# Nanobody mutations at an RNA ligase interface

Target, an RNA ligase or one domain of it: MVERVGRCDPVGDRKRIEAMKIKDASAEQSKKTGGMVALYPRRQDLENLVIDDPKAEPIDDLHMTVIFLGEDVTGQDPTELISQLDYMAQNYQPIEAKVFAHAAFNPTGDEPCAVYLVGDNIDIVDFYQDMKKFVEDRYPGSKEQHPVYTPHITAGYGIPISKLQFTGEITLERIGLRWQGEEHDWDL

Starting nanobody (VHH): QVQLQESGGGLVQPGGSLRLSCAASGRTSSSDVMSWFRQAPGKEREFVAVAPGRNRKAFYADSVQGRFTVSRDDAKNTVYLQMNSLKPEDTAVYYCAIREYLDLYSEDYYWGQGTQVTVSS

The site on the target took in a helical stretch from T79 to N91, the loop Y92 to P94, and further helical residues from I122 to R138. The starting nanobody reached the loop with CDR2, laid CDR3 against the helices, and touched target D126 with CDR1. Residues are numbered sequentially along each chain, not by an antibody scheme.

All structures and outcomes here were computed, and none was measured in a laboratory. Each variant was compared with the parent sequence, meaning the best design up to that point. Mutations always refer to the nanobody.

1. F59L, in CDR2, was predicted to bind more strongly than the parent sequence. F59 had only grazed target Q90, whereas leucine packed against target Y87, Q90 and N91. The smaller, branched side chain probably fitted this helix surface better than a flat ring. Binder K57 lost a hydrogen bond and binder Y101 lost contact with target Q129, but F59L was carried forward.

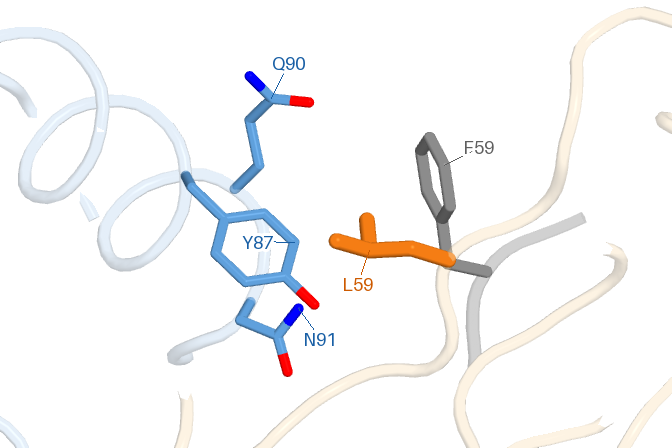
F59L beside target Y87, Q90 and N91, with the old side chain gray, the new one orange and target residues blue. Dashes in these pictures mark polar contacts in a single prediction; a bond that most other predictions lack is treated as absent in the text.

2. S29F, in CDR1, made the modelled binder less sticky toward the target. Neither residue had a steady target contact, so the ring added bulk without finding a partner. Binder S31 lost its hydrogen bond to target D126 while other contacts came and went, suggesting an indirect effect.

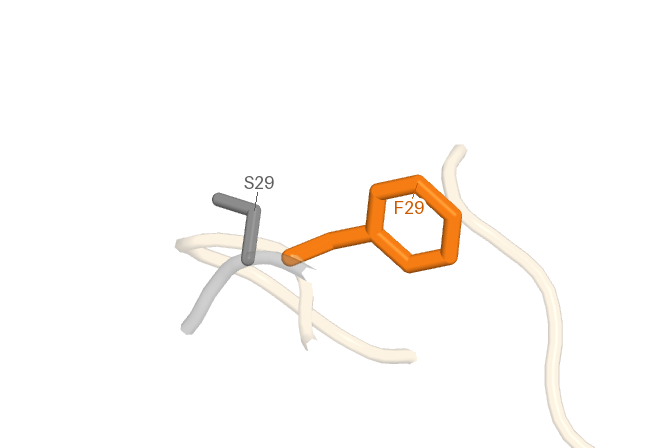
S29F, with no target residue near enough to draw.

3. E100F, in CDR3, gave a predicted interface far worse than that of the parent sequence. E100 had only brushed target D130, yet with phenylalanine the nanobody could not be placed reliably on the target. The contacts did not explain this, though a large nonpolar ring may have disturbed the shape of CDR3.

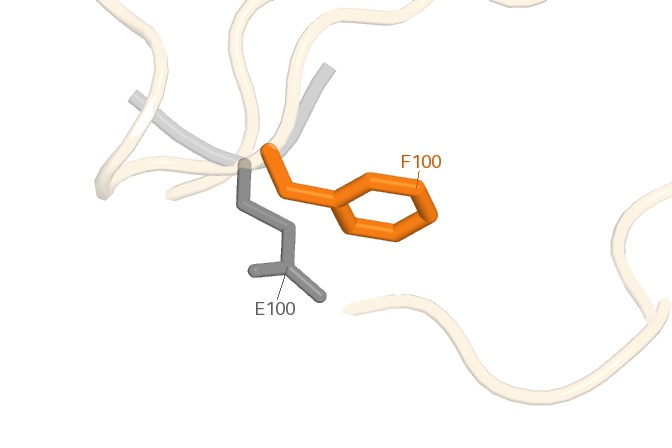
E100F laid onto the parent's pose, with no target residue near enough to draw.

4. L59E was expected to lower affinity sharply. Glutamate kept none of leucine's packing on target Y87, Q90 and N91, and binder K57 lost its backbone hydrogen bond to N91. Binder R99 gained a hydrogen bond to Y87. A charged group, costly to remove from water, appeared poorly suited to the patch leucine had covered.

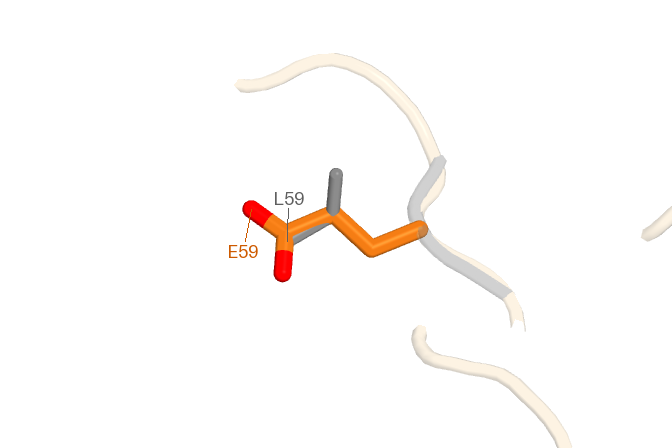
L59E, with the parent laid onto the new pose and no target residue near enough to draw.

5. L104P, in CDR3, made the computed interaction much weaker. Leucine had packed on target S83, Q84 and Y87 and hydrogen-bonded to Q84 through its backbone. Proline kept only the Y87 contact, and binder L102 lost packing on target Y92 and D130. Proline lacks a backbone NH and restricts the chain, which could account for both the missing bond and the disturbed neighbor.

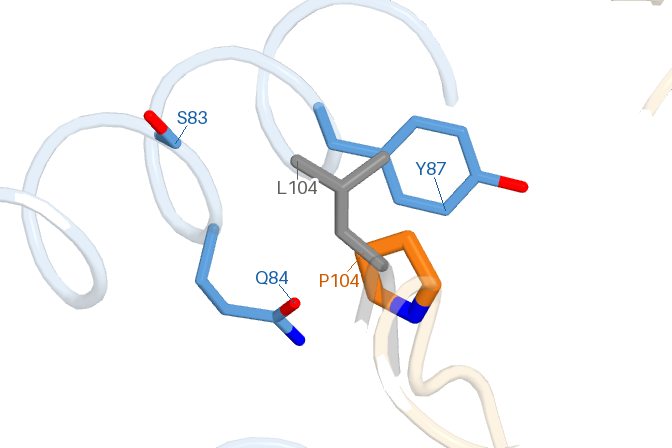
L104P beside target S83, Q84 and Y87.

6. L59S left the nanobody less sticky in the prediction. Serine made no steady contact with target Y87, Q90 or N91, and binder S31 lost its hydrogen bond to target D126. Taken with phenylalanine and glutamate, this suggested that the position needed a medium-sized aliphatic side chain, and that a small polar one cost less than a negative charge.

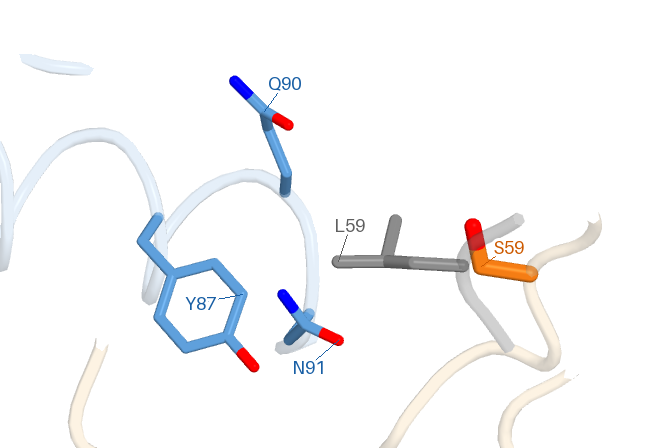
L59S beside target Y87, Q90 and N91.

7. D103G, in CDR3, produced a far poorer modelled interface. Aspartate had formed a salt bridge with target R138 and packed on target F134. With glycine, no dependable binding pose emerged. Removing the side chain removed the charge pairing and may also have made the loop too flexible.

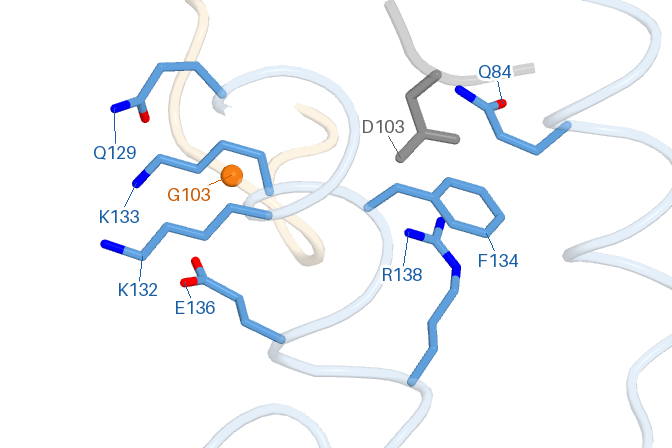
D103G laid onto the parent's pose, near target residues including K133, F134 and R138.

8. V50Y, in CDR2, was expected to reduce affinity greatly. Valine had made only marginal contact with target N91. Tyrosine packed on and hydrogen-bonded to target Y87, but binder L59 lost its own contact with Y87, and binder R54 lost salt bridges to target D123 and D126. The ring probably crowded L59 and shifted CDR2.

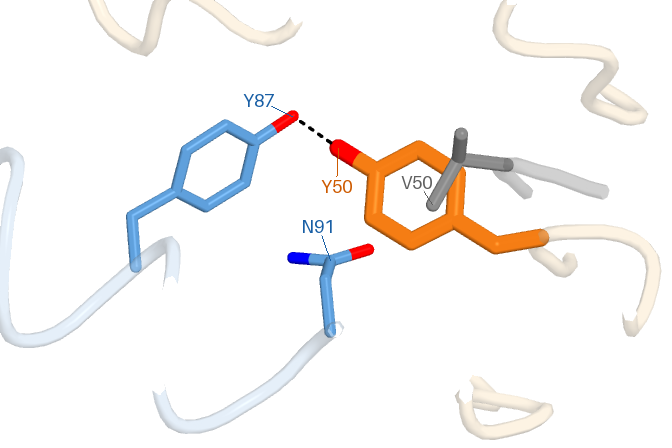
V50Y beside target Y87 and N91.

9. N55L, in CDR2, greatly weakened the predicted interaction. Leucine kept the backbone-to-backbone hydrogen bond with target Q93 and packed on target Y92, I95 and D123, but lost asparagine's additional bond to the Q93 backbone. An exposed loop backbone offers polar groups that an amide can satisfy and a hydrocarbon cannot, and the new packing apparently did not compensate.

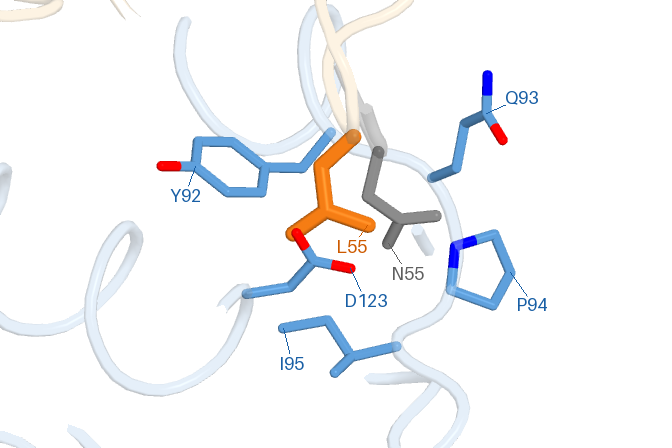
N55L beside target Y92, Q93, P94, I95 and D123.

10. D103W made the modelled nanobody much less sticky. Tryptophan packed on target K133, F134 and R138 but could not form the salt bridge. Binder Y101 and L102 also lost contact with target D130, and binder Y105 lost its hydrogen bond to target S83. Since both glycine and tryptophan fared badly, a compact acid opposite R138 seemed to matter more than surface coverage.

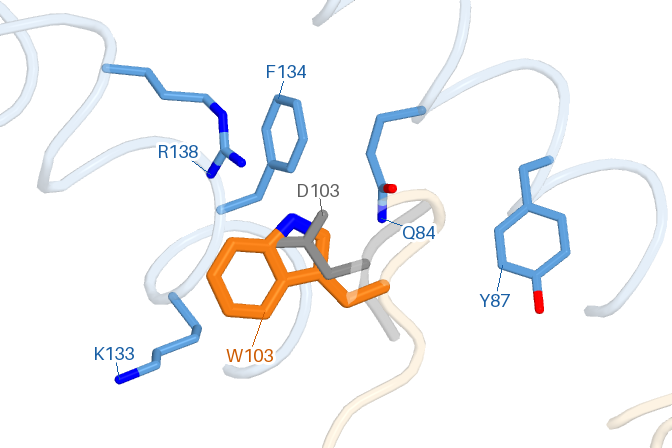
D103W beside target Q84, Y87, K133, F134 and R138.

11. K57R, in CDR2, gave a better predicted interface than the parent sequence. Lysine had packed on target Q90, N91 and Q93, with a backbone-to-backbone hydrogen bond to N91. Arginine kept that bond and added others to the backbones of target A89, Q90 and Y92. Its guanidinium group has several donors, which likely suited the carbonyls exposed where the helix ends. K57R was carried forward.

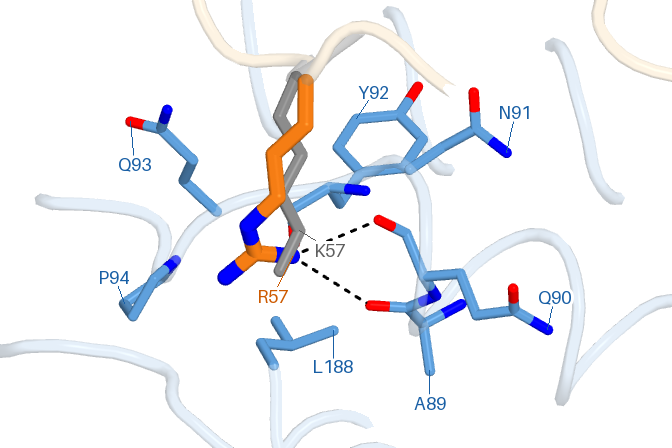
K57R beside target residues A89 to P94 and L188.

12. S31N, in CDR1, was expected to leave affinity about the same. Serine's hydrogen bond to target D126 gave way to packing by asparagine on the same residue, suggesting that this bond was not essential. The parent sequence kept serine.

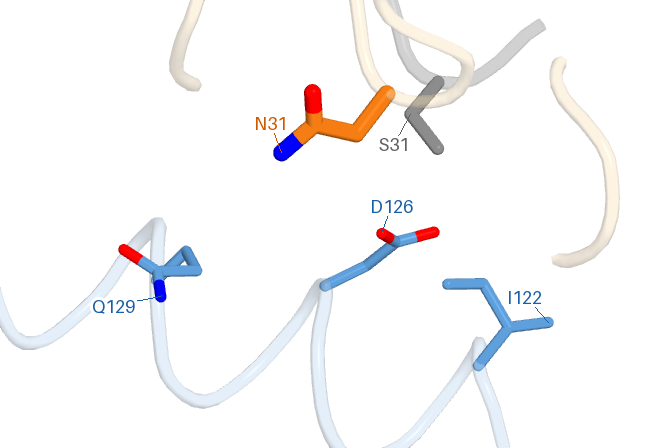
S31N beside target I122, D126 and Q129.

13. S106A, in CDR3, strengthened the computed interaction. Neither residue contacted the target steadily. Binder Y101 regained packing on target Q129, but that had also happened in several poorer variants, so the contacts did not explain the gain. Alanine may have favored the bound shape of the loop. S106A was carried forward.

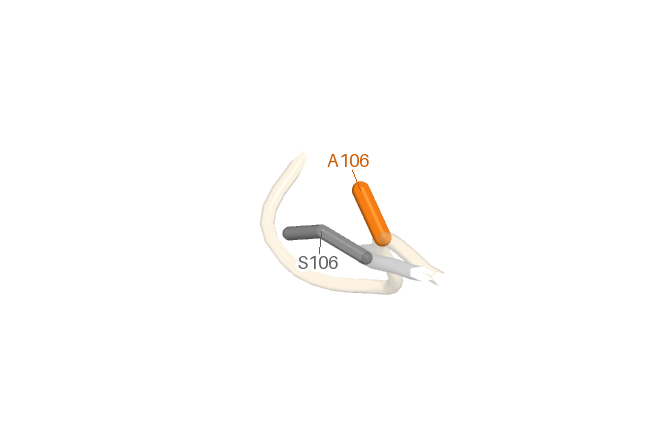
S106A, with no target residue near enough to draw.

14. R54I, in CDR2, left the nanobody about as sticky as before in the prediction. Arginine had packed on target I122 and formed salt bridges with target D123 and D126, while isoleucine made no steady contact. Binder N55 lost contacts too, but binder R56 and R57 gained hydrogen bonds around target N91 and Y92. That rearrangement may have offset the losses. The parent sequence kept R54.

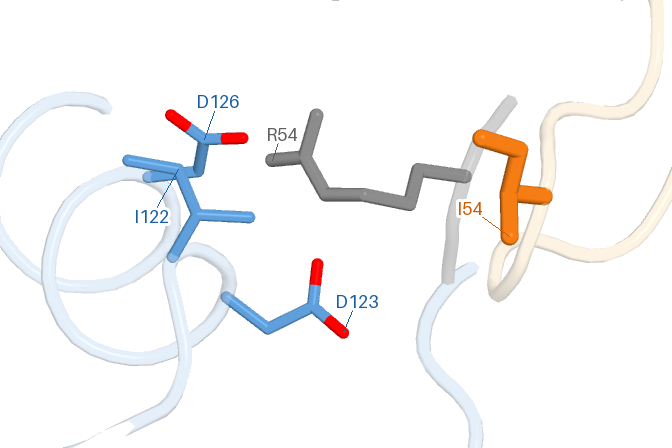
R54I beside target I122, D123 and D126.

15. N55L, now in a parent sequence carrying K57R and S106A, gave a worse predicted interface. Leucine retained the backbone pairing with target Q93 and packing on target D123, but lost asparagine's hydrogen bonds to the backbones of target Q93 and P94. The penalty was milder than in variant 9, though it again pointed to a need for a polar side chain.

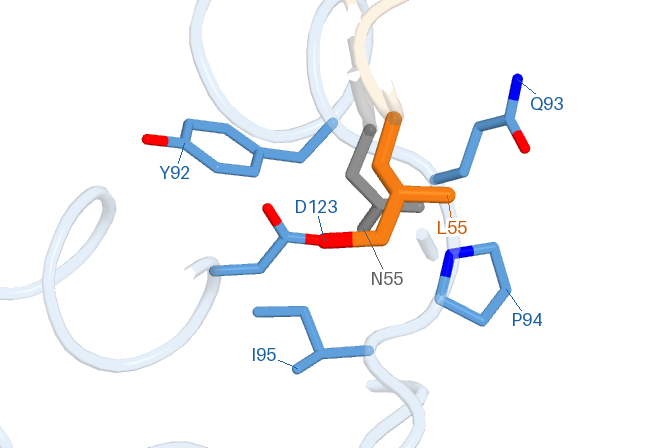
N55L in the later parent, beside target Y92, Q93, P94, I95 and D123.

16. R57K was expected to lower affinity. Lysine kept the hydrogen bonds to the backbones of target Q90 and N91 but lost those to A89 and Y92. This reversal agreed with variant 11, suggesting that arginine's spread of donors mattered beyond its positive charge.

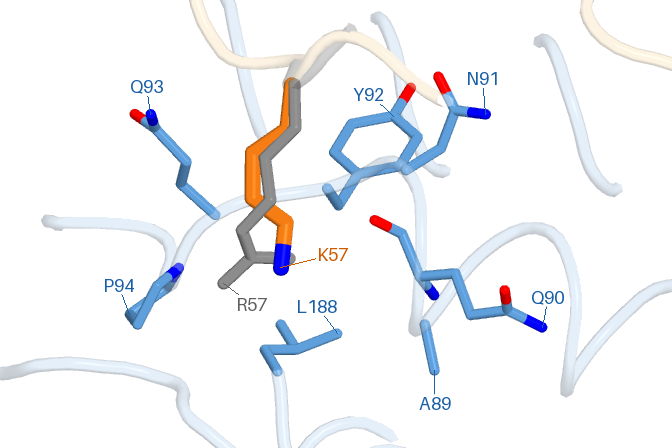
R57K beside target residues A89 to P94 and L188.

The best design combined F59L, K57R and S106A. It was predicted to bind far better than the starting nanobody, with a confidently modelled interface.

Final nanobody: QVQLQESGGGLVQPGGSLRLSCAASGRTSSSDVMSWFRQAPGKEREFVAVAPGRNRRALYADSVQGRFTVSRDDAKNTVYLQMNSLKPEDTAVYYCAIREYLDLYAEDYYWGQGTQVTVSS

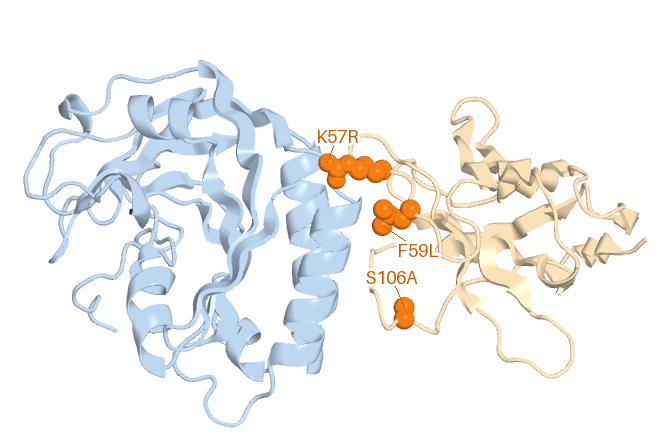
The final complex, with the target pale blue, the nanobody pale orange and the side chains that differ from the start as orange spheres.

For this target, the predictions favored hydrogen-bond donors in CDR2 facing the target backbone from A89 to P94: arginine at 57 and asparagine at 55. Beside them, leucine at 59 covered target Y87, Q90 and N91. In CDR3 they favored aspartate at 103 opposite target R138, leucine at 104 with its backbone free to bond to target Q84, and alanine at 106, away from direct contact. Binder R56, Y101, L102 and Y105 also carried the modelled interface but were never mutated, while positions 31 and 54 each tolerated the one substitution tried.

The predictions disfavored aromatic rings at 29, 50, 100 and 103, glycine at 103, proline at 104, leucine at 55, and serine or glutamate at 59. Added contacts were not enough when they came at the expense of existing packing, backbone hydrogen bonds or the salt bridge to target R138.